Mutating a minibinder against Mos transposase

The target is Mos transposase, or possibly one domain of it: MRYTEQFKKGMARAIVAKGMDYKELSEKVGIHADTLRRWTKQYRDEVAEDQSKRKNYSDDYKKSVVKEMLLEGVTYKEMARRTGVSAPTLSYWDDRYRYEVMDDLTKESRRKKKQRYIKEMRWHRYGSSAGRYE

The starting binder is a 94-residue miniprotein: SDKVEEIRATVELLKDAFKKALNAPPGSEEAEKLFENLEFMLKIFYGDLFEDIKFGMFESEEEVEQAMELLKELAELRKEVIREHKINKKAKKQ

Co-folded model of the target and the binder:
Amino acid sequence: MRYTEQFKKGMARAIVAKGMDYKELSEKVGIHADTLRRWTKQYRDEVAEDQSKRKNYSDDYKKSVVKEMLLEGVTYKEMARRTGVSAPTLSYWDDRYRYEVMDDLTKESRRKKKQRYIKEMRWHRYGSSAGRYE
Amino acid sequence: SDKVEEIRATVELLKDAFKKALNAPPGSEEAEKLFENLEFMLKIFYGDLFEDIKFGMFESEEEVEQAMELLKELAELRKEVIREHKINKKAKKQ
Repeated sequence: MRYTEQFKKGMARAIVAKGMDYKELSEKVGIHADTLRRWTKQYRDEVAEDQSKRKNYSDDYKKSVVKEMLLEGVTYKEMARRTGVSAPTLSYWDDRYRYEVMDDLTKESRRKKKQRYIKEMRWHRYGSSAGRYE
Repeated sequence: SDKVEEIRATVELLKDAFKKALNAPPGSEEAEKLFENLEFMLKIFYGDLFEDIKFGMFESEEEVEQAMELLKELAELRKEVIREHKINKKAKKQ
């Protein structure tokens, strides 16, 4: 069987990113540990780079980006410029999270009606900080 | 794209592994090991593809659509493999 590059990278990721033991993975997938070691050496840097990219795009971050596009009316192209995230990816995030974000905003608005009455100056001063995204 | 085609080729590789497991004698230790290995490989690759979609590792809307279809194919394959593995386990115990 000839393994694809994506298959080899997936095995390397199991070792490097998921912390599996070579012997354990070898037994579970039926591939010699020496082969898995060679693939892990070959793909280690690429896996590390991918994991860094994935970490930067948490669900909370994606939702905050969709929320900003919704509230400010920012185009995918402009948001791509701001974030470094491709416009097609932003379109996918928008489709995936838009209704959840709208629902969250509706619930937040109801909960904050009473407090907004007291804190409206603070909201005008710190509008973007109300999102609490780090 | 090269990434989507690599993923598609990997799905075909897993389908071929399934054919190998189905061709082993029913209830055999050989069949059982092949099913165990395949279930674990499917777990890995379904998770990898899901995370790539979730974290925006594709360059175009077309690539994301293709990746979503491949994720569906993996899910259906995984269901079939689990079903056949259970059948093999029952045959083995009898």

The site combines a largely nonpolar patch on the target (M1, Y3, F7, G10, M11, A14, V29) with charged residues such as R13, K18 and R54. The binder's first helix lies against the target's N-terminal end, and its second runs across the patch toward the charges. All structures and binding effects here are computed, and none is measured. Each round mutates the baseline, the best design so far.

Round 1 changes F to M at position 50 and K to L at position 54, which may leave the binder about as potent as the baseline. Neither binder residue made much contact before, and both now rest on target Y92. Adding nonpolar contact outside the main patch seems to buy little, and the baseline stays.

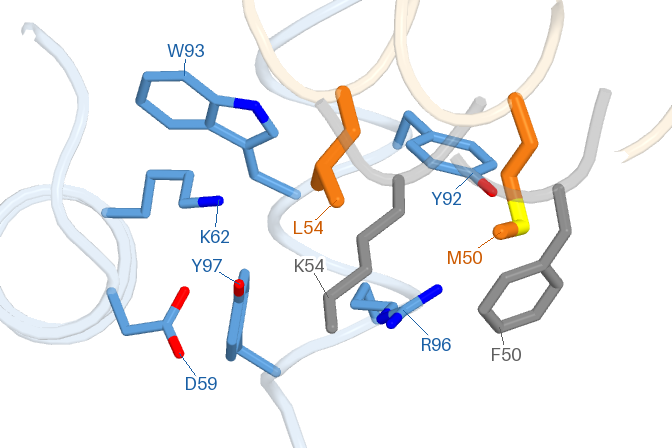
K to L at 54 and F to M at 50 with target K62, Y92 and W93; old side chains are gray, new ones orange and target residues blue. Each close-up shows one of several predicted models, with close polar atoms joined by dashes; the description keeps to bonds found in a majority of the models.

Round 2 changes M to E at position 57, and binding is likely to be poorer. The loop methionine lay against target D50, K53 and R54, whereas glutamate keeps only R54, through a salt bridge. An exposed charge pair probably cannot repay the lost packing.

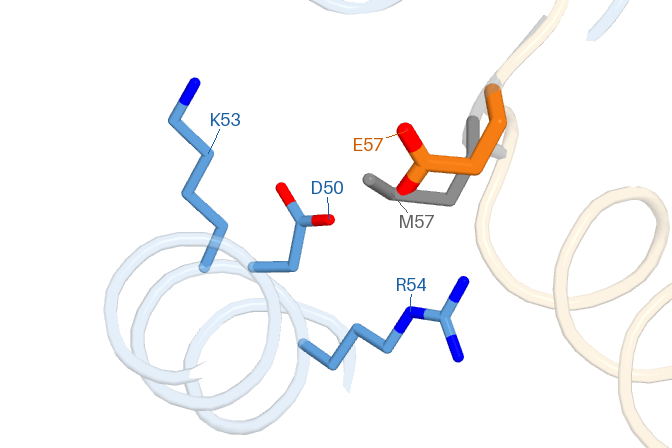
M to E at 57 with target D50, K53 and R54.

Round 3 changes E to K at position 51, and the variant seems, by prediction, to bind less strongly than the baseline. Glutamate formed salt bridges with target K18 and R54. Lysine merely leans on R54, bringing positive charge to a place where it is probably repelled.

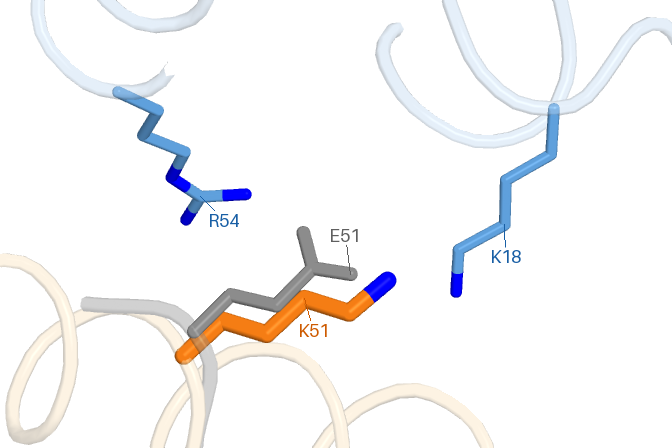
E to K at 51 with target K18 and R54.

Round 4 changes D to P at position 48, and predicted binding comes out far weaker. Proline still touches target R13 but loses aspartate's salt bridge to it. Proline also lacks the backbone NH that a helix needs, so strain in the binder's second helix may be the larger cost.

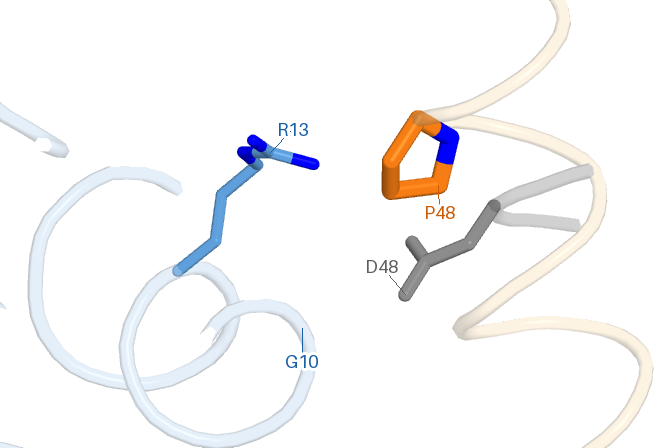
D to P at 48 with target G10 and R13.

Round 5 changes K to Y at position 33 and I to A at position 44, and the modelled interaction suffers. Lysine's hydrogen bond to the backbone of target E27 disappears, and alanine cannot reach target M11 as isoleucine did. The binder shifts, pulling its L13 and F45 off target F7. Either mutation could be responsible.

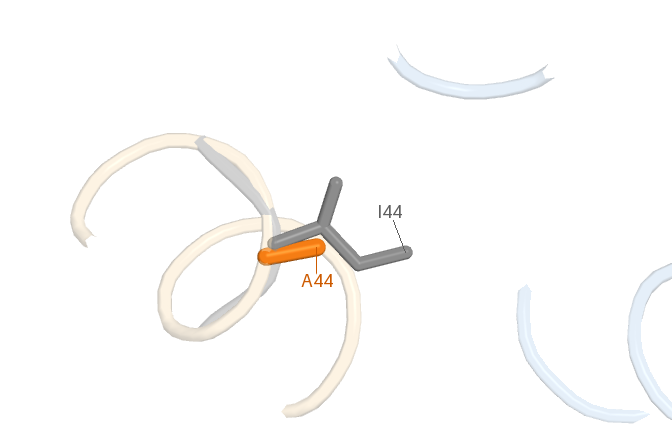
I to A at 44, with the old binder overlaid on the new pose and no target residue near enough to draw.

Round 6 changes E to F at position 61, and the expected outcome is no real change in binding. This third-helix residue only grazed target P88 and S91. Phenylalanine instead meets target D60 and S64, with a backbone hydrogen bond to D60. These polar neighbours presumably offer a ring little, and the baseline is kept.

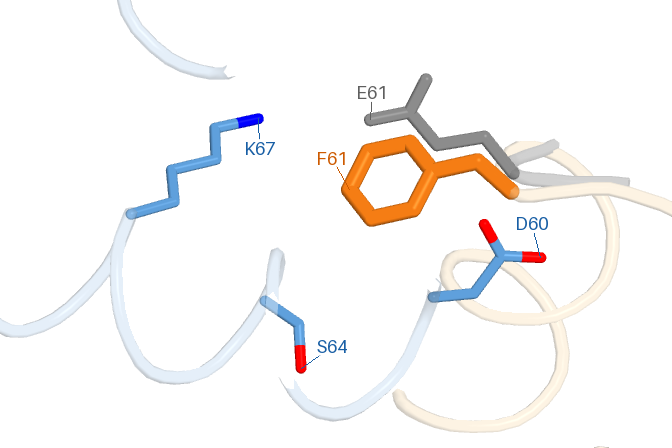
E to F at 61 with target D60, S64 and K67, the old binder overlaid on the new pose.

Round 7 changes A to E at position 9 and M to K at position 68, which may leave potency level with the baseline. Position 9 only brushes target T4 in either form, and position 68 holds no lasting contact. Both seem peripheral enough to accept charge, and neither mutation is retained.

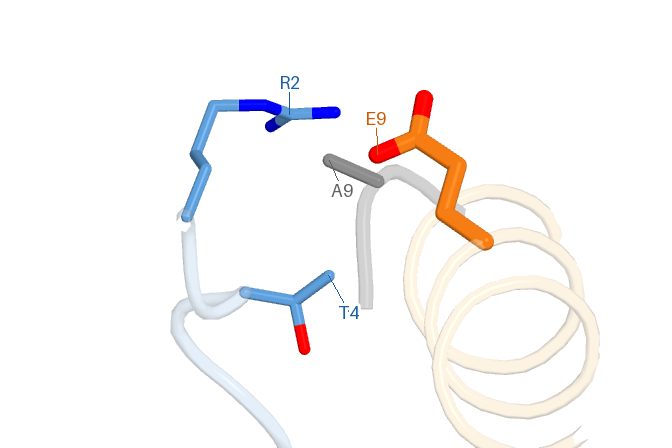
A to E at 9 with target R2 and T4.

Round 8 changes F to A at position 58, and binding is likely to be poorer. The loop phenylalanine hardly met target S86 and T89, and alanine hardly meets D60, so direct contacts do not explain the loss. The binder shifts and its F45 leaves target F7 and G10, suggesting that the ring at 58 supports the binder's own shape.

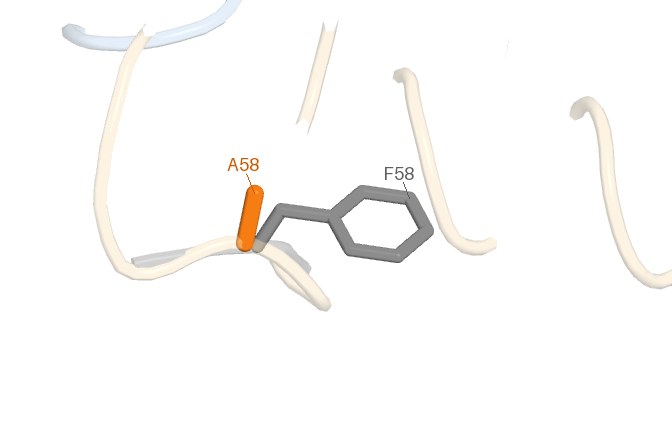
F to A at 58, with the old binder overlaid on the new pose and no target residue near enough to draw.

Round 9 changes N to V at position 37 and F to W at position 55, and the variant appears in the model to bind far less strongly. Valine keeps target V29 but gives up K28. Tryptophan keeps target R54 and adds Y57 and K62, while binder E51 loses its salt bridges to K18 and R54. That disruption may outweigh the added surface, though the two mutations cannot be separated.

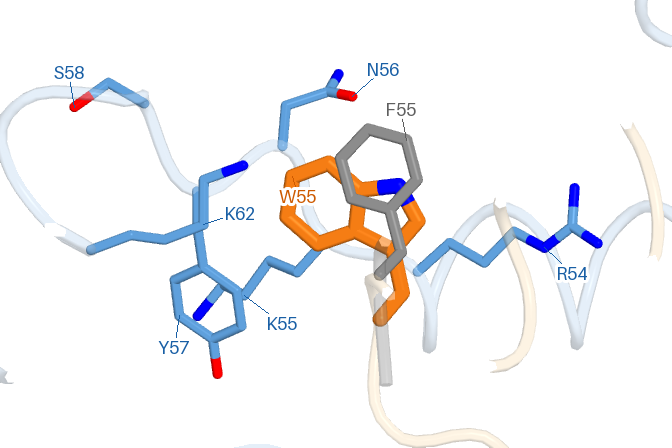
F to W at 55 with target R54, Y57 and K62.

Round 10 changes F to T at position 45 and E to I at position 51, and computed binding comes out weaker. Phenylalanine covered target F7, G10 and M11, whereas the small, polar threonine scarcely reaches F7. Isoleucine touches target R54 but cannot form glutamate's salt bridges. Both losses plausibly contribute.

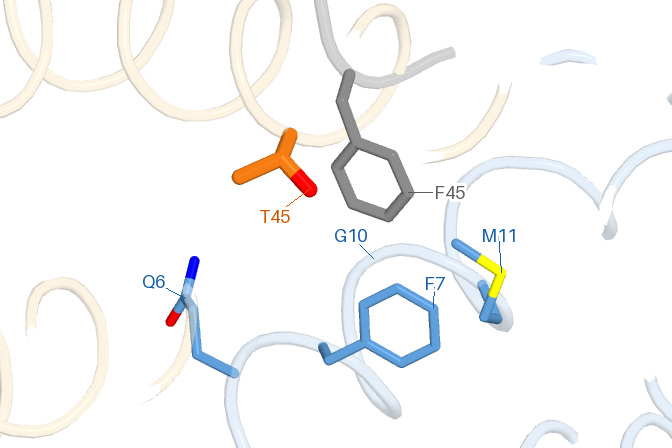
F to T at 45 with target Q6, F7, G10 and M11.

Round 11 changes F to E at position 40, and the predicted interaction is essentially unaffected. Glutamate keeps target K28 and V29 but loses M20 and L25, while binder K54 picks up target Y57 and S58. Those contacts may compensate, or the ring may matter less than it looks. The baseline stands.

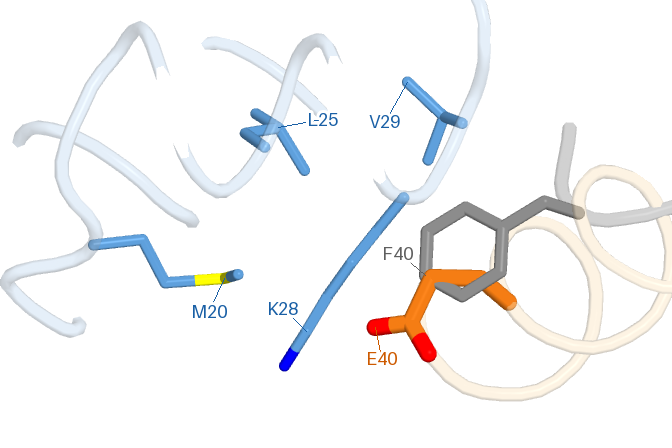
F to E at 40 with target M20, L25, K28 and V29.

Round 12 changes F to K at position 45, and the computed outcome is a loss of binding. Lysine makes no stable contact in place of the ring's hold on target F7, G10 and M11, and the binder docks differently. As with threonine, a polar side chain seems ill suited to this greasy surface.

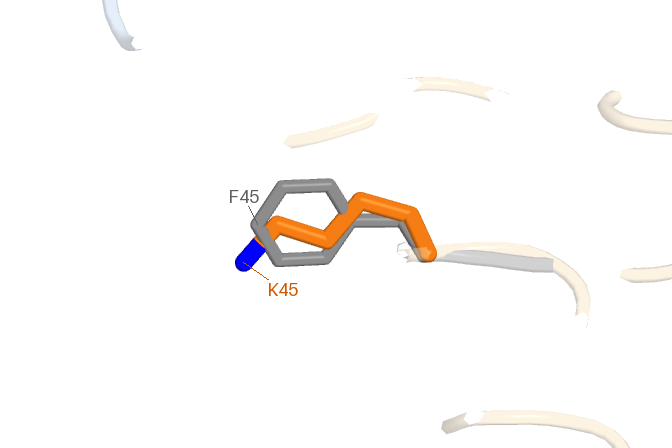
F to K at 45, with the old binder overlaid on the new pose and no target residue near enough to draw.

Round 13 changes I to L at position 44 and D to F at position 48, which is predicted to make the binder more potent. Position 44 moves from target M11 to A14. Phenylalanine gives up aspartate's salt bridge but spreads over target G10, R13, A14 and K18, and its backbone hydrogen-bonds to R13. Binder E51 and D52 now pair with R13 instead.

Small glycine and alanine residues leave room for a ring, and arginine and lysine have nonpolar stems, so the pair probably buries more surface while keeping R13's charge satisfied. Neither mutation is tested alone, and both enter the new baseline.

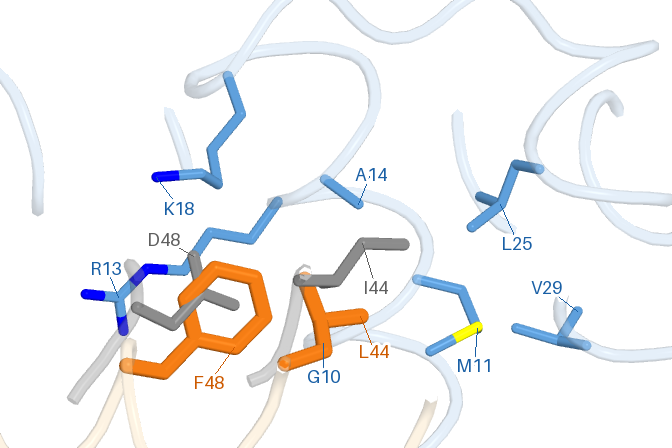
D to F at 48 and I to L at 44 with target G10, M11, R13, A14 and K18.

Round 14 changes K to W at position 54 and M to N at position 57, and binding is likely to fall below the new baseline. Lysine had no steady partner, while tryptophan lies against target K62, Y92, W93, R96 and Y97. Asparagine keeps target R54 but loses K53. Replacing this methionine also hurt in round 2, making it a suspect, but the contacts do not settle the cause.

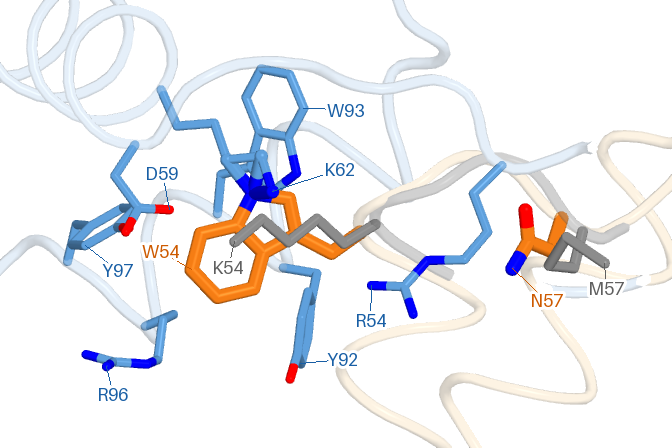
K to W at 54 and M to N at 57 with target R54, K62, Y92, W93, R96 and Y97, the old binder overlaid on the new pose.

Round 15 changes D to I at position 52, and the variant seems, as modelled, to bind far less strongly. Aspartate's salt bridges to target R13 and R54 give way to faint contact with Q6 and R13. The binder shifts, and its E51 loses target R13 and K18. The neighbouring acids appear to work as a network.

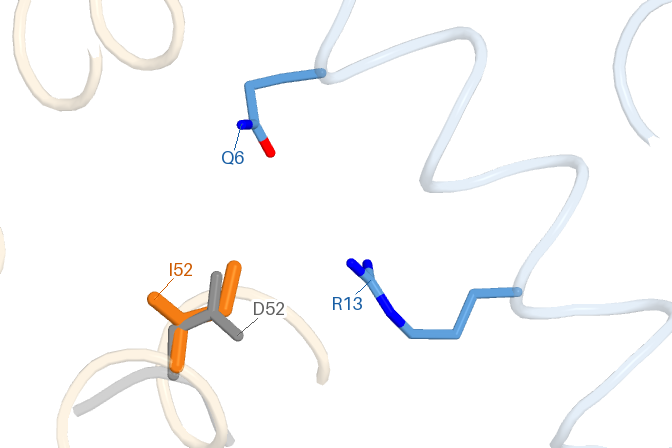
D to I at 52 with target Q6 and R13, the old binder overlaid on the new pose.

Round 16 changes L to M at position 13, and predicted binding comes out stronger than for the baseline. Methionine keeps leucine's contacts with target M1, Y3 and F7 and adds T4. Its longer, flexible chain probably follows the target's N-terminal loop more closely. The mutation is kept.

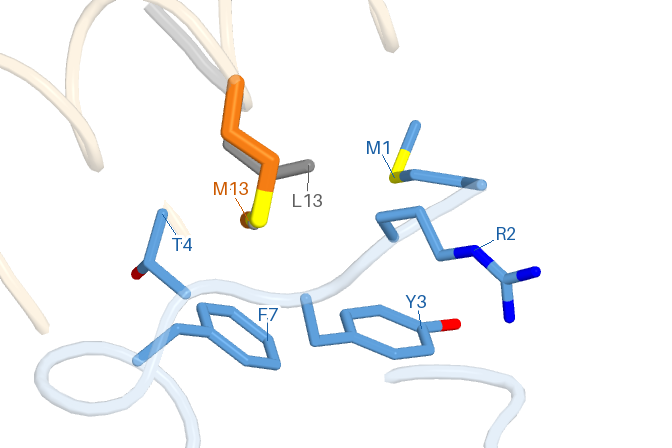
L to M at 13 with target M1, Y3, T4 and F7.

The best design therefore carries L to M at 13, I to L at 44 and D to F at 48. It is predicted to bind far better than the start, with a confidently modelled interface.

Its sequence is: SDKVEEIRATVEMLKDAFKKALNAPPGSEEAEKLFENLEFMLKLFYGFLFEDIKFGMFESEEEVEQAMELLKELAELRKEVIREHKINKKAKKQ

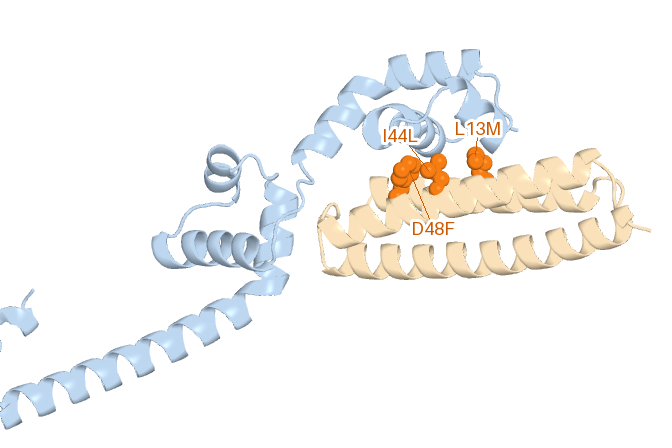
The whole final complex, with the target pale blue, the binder pale orange and side chains that differ from the start as orange spheres.

For this target, the predictions favor a nonpolar core flanked by acids. On the binder, that means a flexible methionine at 13 against the target's N-terminus, an aromatic ring at 45 over target F7, G10 and M11, and leucine at 44 together with phenylalanine at 48 around target A14. Binder positions 51 and 52 should stay acidic to meet target R13, K18 and R54, and the loop does best keeping M57 and F58.

The predictions disfavor proline at 48, polar residues at 45 or 57, alanine at 58, and uncharged or positive replacements for those acids. Binder position 40 tolerates glutamate, and added nonpolar contact near target Y92 or D60 brings no predicted gain in the variants tried.